# A helical minibinder against the ribonuclease P protein

The starting design is a 64-residue minibinder directed at the protein component of ribonuclease P from Cytophagales, part of the enzyme that trims precursor tRNAs.

Target sequence: MKEQEYKSLPATFSKSERLKRDKRIKELFQKGSSFFLYPLLIKYMESPVPEGVNQILFSVSKKNFKRAVDRNLLRRRMFEAYRLHKHTLRSLPDQENFLLIAYIYVGKEKATYQLIERQLIAALKRLNDVKSAKT

Starting binder sequence: QSMYDMDIDELRELVEDVEKNGASRAYIDELIAALYYFWMNNDGPDADEAYRRKNIMMAVAMAQ

The two are predicted to dock like this:
């Protein structure tokens, strides 16, 4: 057996996991359910996703942070926390429905990576609980 | 009526009711999202009010 198969636990994020389609984004913001875990606002919904994976958007508003460097920093912190911890999300046996998720930064200050990571882990646990409640 | 269909006057009334009478955390969380959505999709004084009210509701949520 190859050594790589035993040692490798990669935390990946494929292009198909990116929520980019305008129609899906609009639906998520208008119809999705929400919960707040400072400094994150999480919107989510179930949707048929032909790509067969959950799709994620990381949002930092220009209206809140005027400098691109600040928006990119916060997006990278949310992205890295999600990438490292998304494995805790349970897979649904029904492949027709997957989650659309927006992680929205709503804090006024630039939060540390540690705070963002803690809250994103908590958000993942909450999303698992929401899935269980629907059955 | 969905919170996402409300105008700023209606959203203000919900915020004021929460401040006076309290609400469940789930209700406050959804109100935060509706205020954020309004702020994202509007400009001018109404959007500025939605942003201020969002921050008030965030503070209320964190105090619970």
């Amino acid at each position: 057996m190859k050594e790589q198969e035993y040692k490798s636990l990669p935390a990946t994020f494929s292009k198909s996991e990116r929520l980019k389609r305008d129609k899906r984004i609009k639906e998520l913001f208008q119809k999705g359910s929400s919960f707040f875990l400072y400094p994150l606002l999480i919107k989510y919904m179930e949707s048929p996703v032909p790509e067969g994976v959950n799709q994620i958007l990381f949002s930092v508003s220009k209206k809140n942070f005027k400098r691109a460097v600040d928006r990119n920093l916060l997006r990278r912190r949310m992205f890295e926390a999600y990438r490292l911890h998304k494995h805790t999300l349970r897979s649904l046996p029904d492949q027709e429905n997957f989650l659309l998720i927006a992680y929205i930064y709503v804090g006024k200050e630039k939060a540390t990576y540690q705070l963002i990571e803690r809250q994103l882990i908590a958000a993942l646990k909450r999303l698992n609980d929401v899935k269980s409640a629907k059955t | 009526q969905s919170m996402y269909d409300m105008d700023i006057d209606e959203l203000r009334e919900l915020v004021e009711d929460v401040e006076k009478n309290g609400a469940s955390r789930a209700y406050i969380d959804e109100l935060i999202a509706a205020l954020y959505y309004f702020w994202m999709n509007n400009d001018g004084p109404d959007a500025d009010e939605a942003y201020r009210r969002k921050n008030i509701m965030m503070a209320v949520a964190m105090a619970q």

The binder lays its second helix across the target's β-strands, from Phe36 and Leu41 to a loop bearing Lys63 and Asn64. Its third helix runs alongside, reaching target Phe36 and Tyr38 at one end and Asn64 at the other, while binder Tyr4 hydrogen-bonds to target Ser34 and Lys43.

All structures here are computed, and every outcome is an assessment of a predicted interface rather than a measurement. Each mutant is compared with the parent sequence, the best design up to that point.

## Y51D

Against the parent sequence, Y51D likely loses heavily on binding. Tyr51, in the binder's third helix, rests against target Asn64 and hydrogen-bonds to it. Aspartate is much shorter and charged, and probably cannot fill the ring's place. The mutant has no reliably predicted binding mode, so its contacts are unknown.

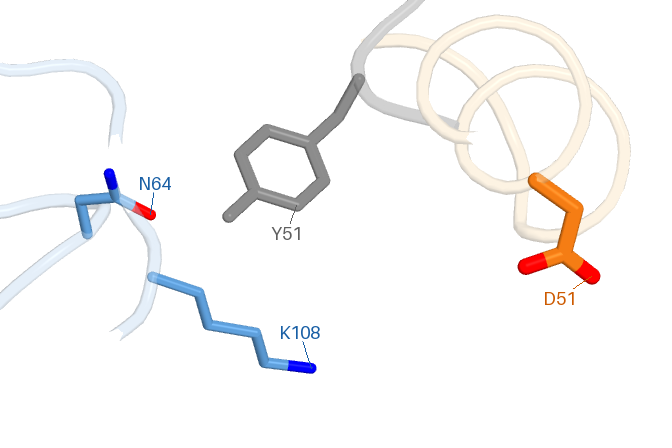
Y51D overlaid on the parent pose near target Asn64 and Lys108, with the old side chain gray, the new one orange and target residues blue, as in all close-ups. Here and below, any dashes link polar atoms that lie close in one sampled model; some don't hold up in repeat predictions, and the text doesn't count them.

## Y51Q

The Y51Q mutant is predicted to bind the target far worse, again without a dependable pose. Glutamine is neutral and could in principle hydrogen-bond to target Asn64. Taken with aspartate, it suggests that polarity is not enough here, and that tyrosine's reach or broad aromatic surface matters.

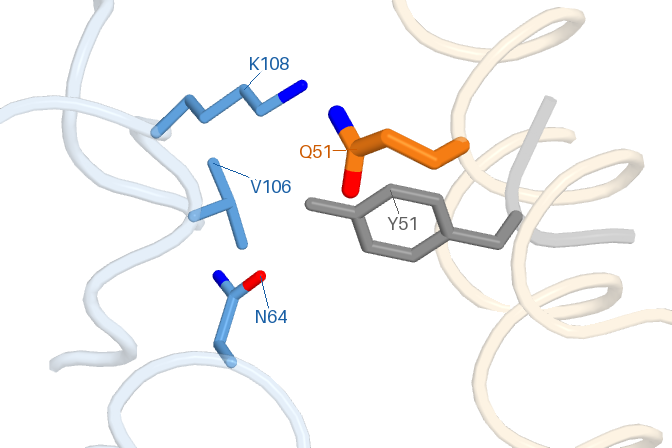
Y51Q overlaid on the parent pose, with target Asn64, Val106 and Lys108.

## W39I

Computationally, the binder carrying W39I compares unfavorably with the parent sequence. Trp39, in the second helix, covers target Ser61, Lys63 and Asn64, and its backbone hydrogen-bonds to Lys63. Isoleucine keeps only the packing against Lys63, which also loses its bonds to binder Asn42 and Asp43.

Farther away, binder Tyr4 trades its bond to target Ser34 for contact with Phe29, binder Glu30 pairs with target Lys43, and binder Tyr36 bonds to target Ser59. These gains apparently cannot repay the looser grip on the loop.

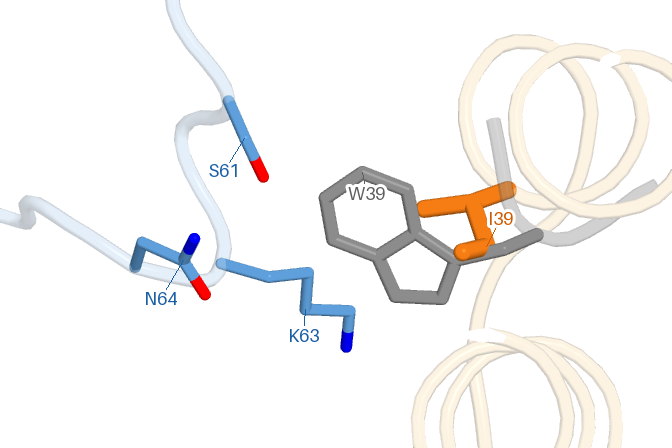
W39I beside target Ser61, Lys63 and Asn64.

## A47D

Our model suggests that A47D severely hinders recognition of the target. Ala47, in the third helix, only grazes target Lys63. An acid near a lysine looks attractive, yet no convincing complex emerges. The contacts do not explain why, although more charge near binder Asp43 and Asp46 might strain the local structure.

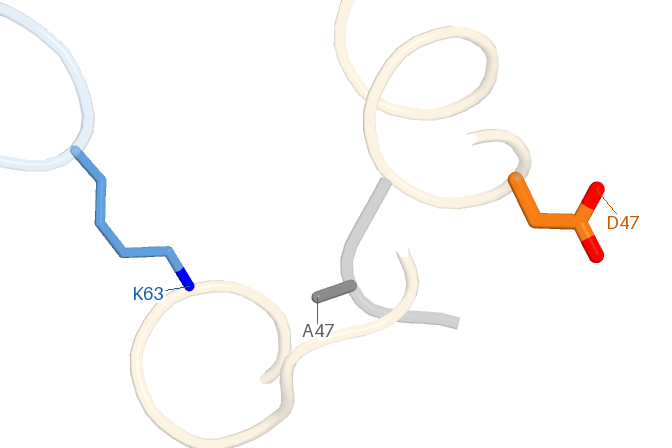
A47D overlaid on the parent pose near target Lys63.

## R25M

Should R25M be adopted, the target is expected to be held much more weakly. Arg25, early in the second helix, hydrogen-bonds to the backbone of target Phe36. Methionine has comparable flexibility but no side-chain donor, which may be why the mutant's placement becomes uncertain.

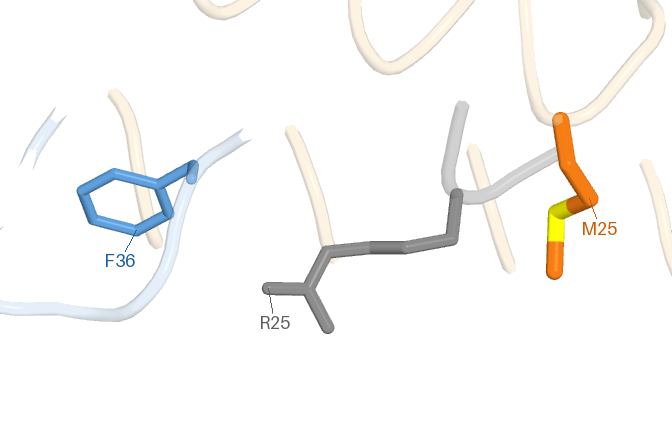
R25M next to target Phe36.

## D29V

D29V may render the binder far less potent, by prediction, than the parent sequence. Asp29, a turn further along the helix, lies against target Phe35 and Phe36 and hydrogen-bonds to the Phe36 backbone. The mutant yields no trustworthy pose. Valine might seem suited to aromatic neighbors, but it would leave that backbone group without its polar partner.

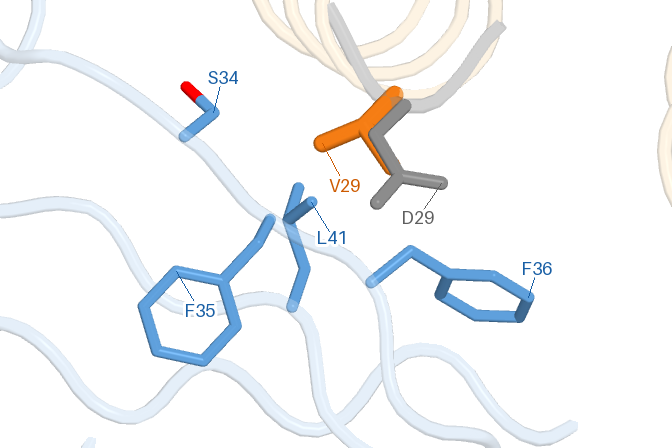
D29V overlaid on the parent pose, with target Ser34, Phe35, Phe36 and Leu41.

## R25H

R25H likely loses to the parent sequence by a wide margin on binding, and its docking is unresolved. Histidine can donate a hydrogen bond, but it is shorter than arginine and usually neutral. Together with methionine, it implies that reaching the backbone of target Phe36 takes a long donor, perhaps a charged one.

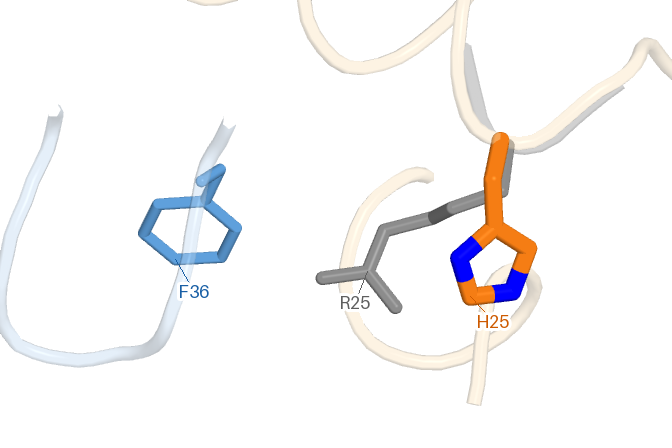
R25H overlaid on the parent pose beside target Phe36.

## N42T

The N42T mutant is predicted to bind the target better. Position 42 lies in the loop after the binder's second helix, and both asparagine and threonine hydrogen-bond to target Lys63 through their backbone. That unchanged contact does not explain the gain; β-branched threonine may help set the loop's shape. N42T joins the parent sequence.

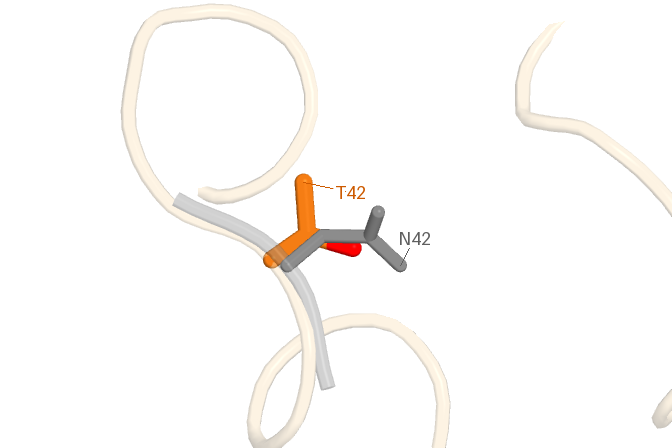
N42T, with no target residue close enough to be drawn.

## A61S

In the calculations, the binder carrying A61S binds comparably to the parent sequence. Ala61, late in the third helix, touches target Phe36, and serine does the same, although binder Glu30 loses its packing against target Ser33 and Ser34. Small size may be all this spot requires. With no clear gain, alanine stays.

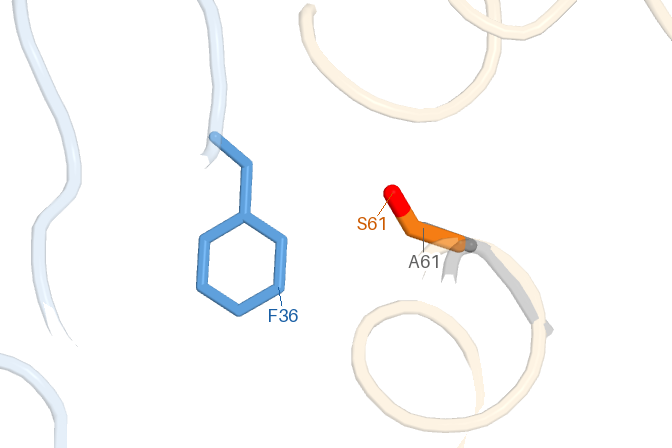
A61S against target Phe36.

## A33S

The model suggests that A33S hinders recognition of the target. Ala33, midway along the second helix, sits against target Leu41. Serine keeps that contact and adds hydrogen bonds to target Ser34 and Lys43. However, binder Tyr4 loses its bond to Ser34, and binder Glu30 no longer packs against target Ser33 and Ser34. The new hydroxyl seems to compete with existing partners, while also paying to shed its water.

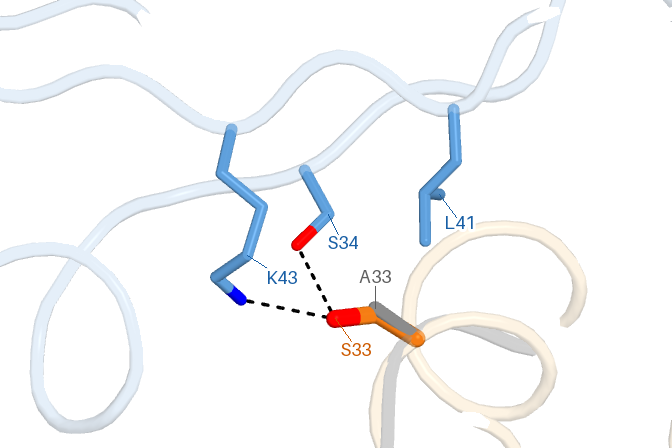
A33S among target Ser34, Leu41 and Lys43.

## M40E

With M40E adopted, the target is expected to be held more tightly. Met40, near the end of the second helix, merely brushes target Lys63, whereas glutamate hydrogen-bonds to target Ser61. A loosely engaged hydrophobic side chain thus gives way to a specific polar contact. The negative charge may also suit this lysine-rich loop, though no new salt bridge appears. M40E is carried forward alongside N42T.

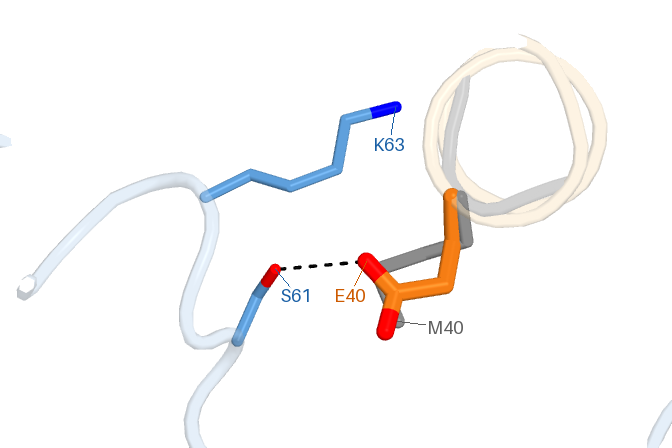
M40E near target Ser61 and Lys63.

## N55Q

N55Q may leave the binder about as potent as the parent sequence in predicted binding. Asn55, in the third helix, has only glancing contact with target Lys108, and glutamine finds no lasting partner. Binder Tyr51 loses its hydrogen bond to target Asn64 at no evident cost, hinting that this tyrosine's value extends beyond its hydroxyl. Asparagine is retained.

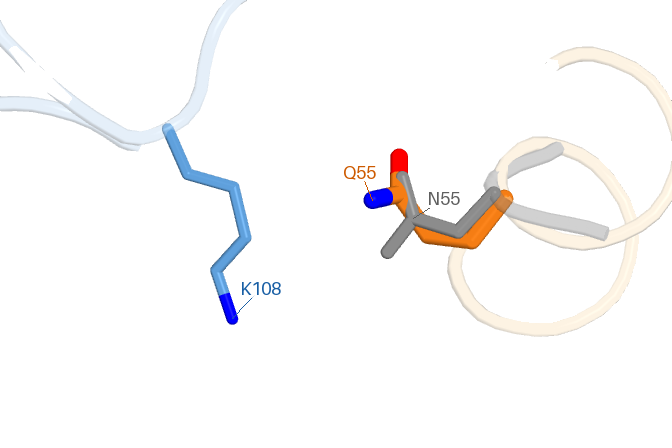
N55Q near target Lys108.

## M62W

Set against the parent sequence, M62W likely loses a great deal of binding. Met62, near the binder's C-terminus, packs against both target Phe36 and Tyr38, while tryptophan reaches only Tyr38. A flexible methionine can mold itself to neighboring rings in a way that a rigid indole probably cannot.

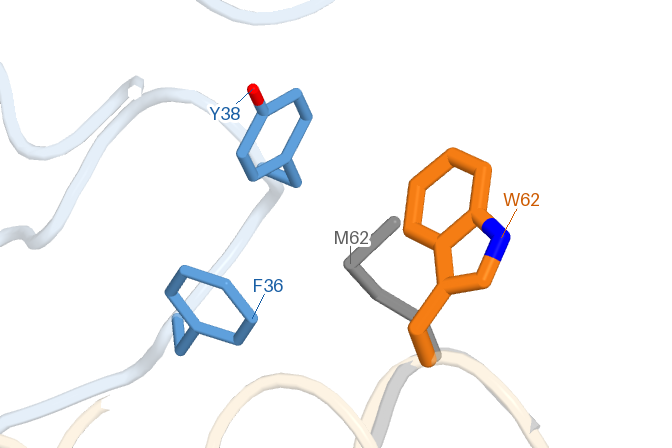
M62W with target Phe36 and Tyr38.

## W39R

The W39R mutant binds the target far worse in the prediction. Arginine preserves the packing and backbone bond to target Lys63 and hydrogen-bonds to Asn64, but gives up tryptophan's packing on Ser61 and Asn64. Binder Tyr51 loses its bond to Asn64, and binder Glu30 its packing on target Ser34. Positive charge beside the target's lysines plausibly compounds the loss of the ring.

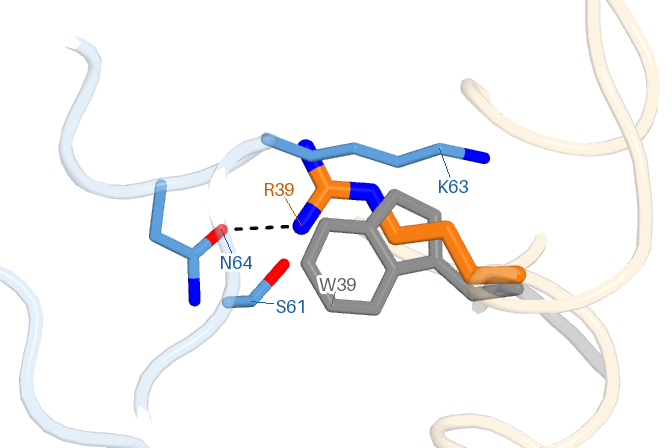
W39R beside target Ser61, Lys63 and Asn64.

## W39Q

Computationally, the binder carrying W39Q binds less favorably than the parent sequence. Glutamine keeps the backbone bond to target Lys63 and bonds to Asn64, but tryptophan's packing disappears. Binder Tyr51 again loses its bond to Asn64, and binder Tyr36 exchanges contact with target Val106 for a bond to Ser59.

Isoleucine, arginine and glutamine all cover less of the loop, which points to the indole's broad face as the asset. The milder losses with the neutral residues fit an extra penalty for positive charge.

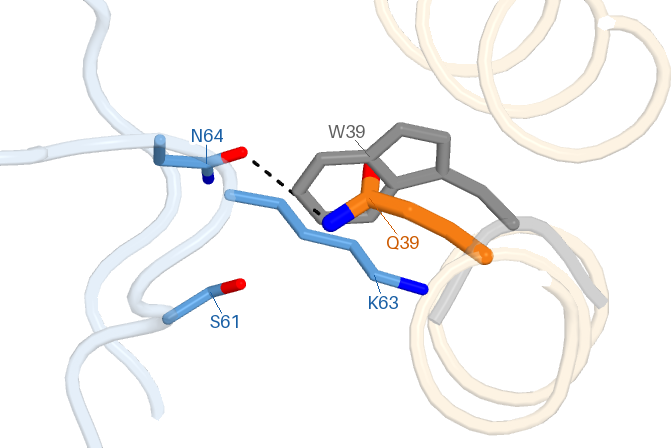
W39Q with target Ser61, Lys63 and Asn64.

## E40Y

Our model indicates that E40Y greatly hinders recognition of the target. The substitution removes the carboxylate that bonds to target Ser61, and the mutant cannot be placed with confidence. Since methionine also lacks that bond yet supports a defined complex, the bulk of the rigid ring may be an additional problem.

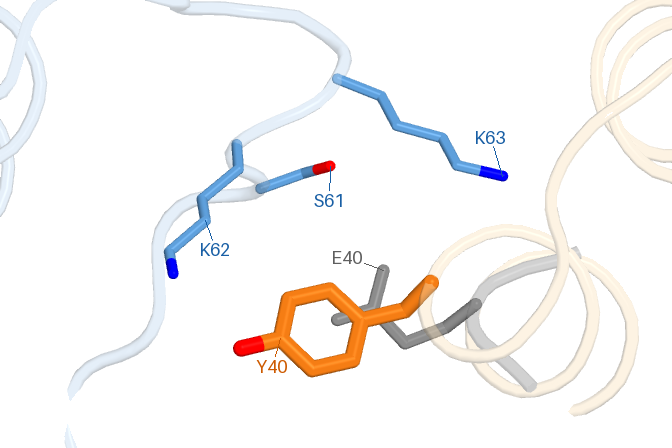
E40Y near target Ser61, Lys62 and Lys63.

## D29N

If D29N is adopted, the predicted hold on the target becomes much weaker, with no settled binding mode. Asparagine nearly matches aspartate in shape but is neutral, with a donor in place of an acceptor oxygen. As valine also fares poorly, the carboxylate itself appears important, perhaps as a strong acceptor for the backbone of target Phe36.

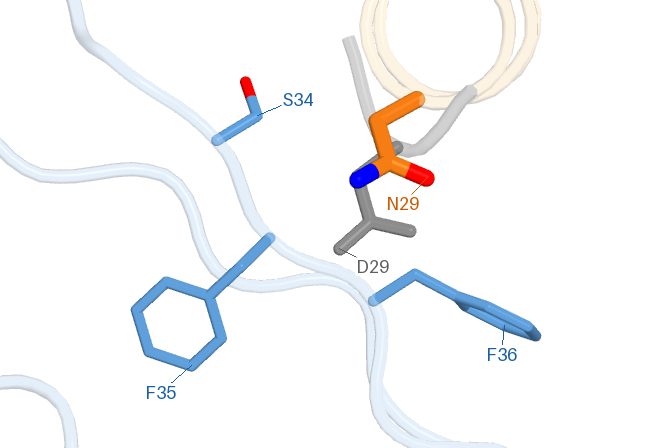
D29N overlaid on the parent pose, with target Ser34, Phe35 and Phe36.

## E30I

E30I may make the binder much less potent in modelled binding. Glu30, in the second helix, lies against target Ser33 and Ser34 and hydrogen-bonds to both the backbone and side chain of Ser34. Isoleucine can form none of these bonds and scarcely reaches Ser34. Binder Tyr37 also loses its bond to target Gln30. This polar stretch of strand seems to need a polar partner.

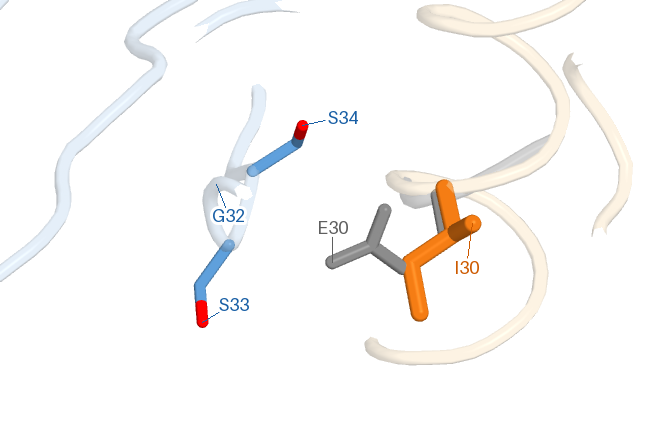
E30I beside target Gly32, Ser33 and Ser34.

## M58I

Relative to the parent sequence, M58I likely suffers a large loss in binding. Met58, in the third helix, spans target Phe36, Tyr38 and Val106. Isoleucine contacts only Phe36, and binder Met62 loses its own contact with that ring. Both side chains are hydrophobic, so methionine's advantage is probably its longer, unbranched shape.

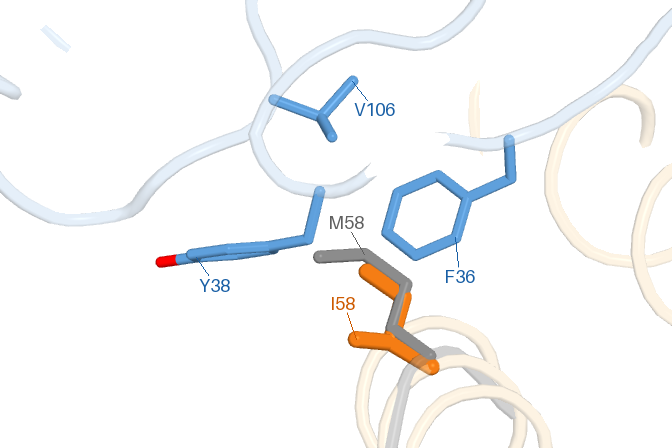
M58I with target Phe36, Tyr38 and Val106.

## The final design and the target's preferences

The best design carries M40E/N42T. Its interface is predicted with confidence, and its computed binding is far better than that of the starting design.

Final binder sequence: QSMYDMDIDELRELVEDVEKNGASRAYIDELIAALYYFWENTDGPDADEAYRRKNIMMAVAMAQ

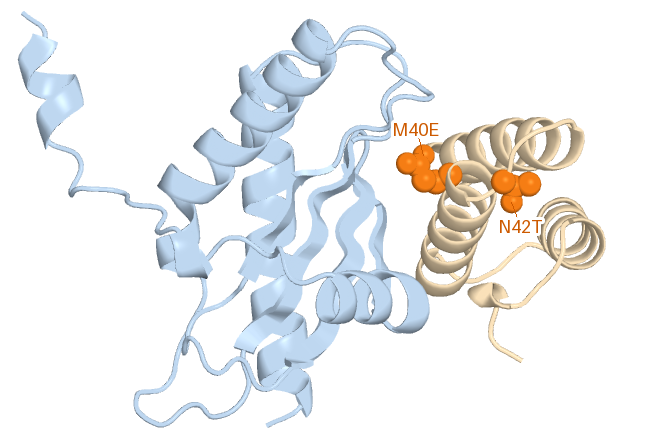
The final complex, with the target pale blue, the binder pale orange and the side chains changed by M40E/N42T shown as orange spheres.

Along the target's strand from Ser33 to Phe36, the predictions favor precise polar partners: a long donor in binder Arg25, and carboxylates in Asp29 and Glu30. Binder Ala33 is better left without a hydroxyl.

On the hydrophobic patch of target Phe36, Tyr38 and Val106, they favor flexible methionines at binder positions 58 and 62, with alanine or serine at 61. Binder Ile32, Tyr36 and Tyr37 also pack against the target and Tyr4 hydrogen-bonds to it, but these positions are untested.

Around target Ser61, Lys63 and Asn64, the predictions favor the broad rings of binder Trp39 and Tyr51, a glutamate at 40 and a threonine at 42, with Asp43 pairing with Lys63. They disfavor positive charge at binder position 39, an aromatic ring at 40, aspartate at 47, and rigid or branched replacements for the methionines. A new hydrogen bond is not expected to help when it comes at the cost of existing packing.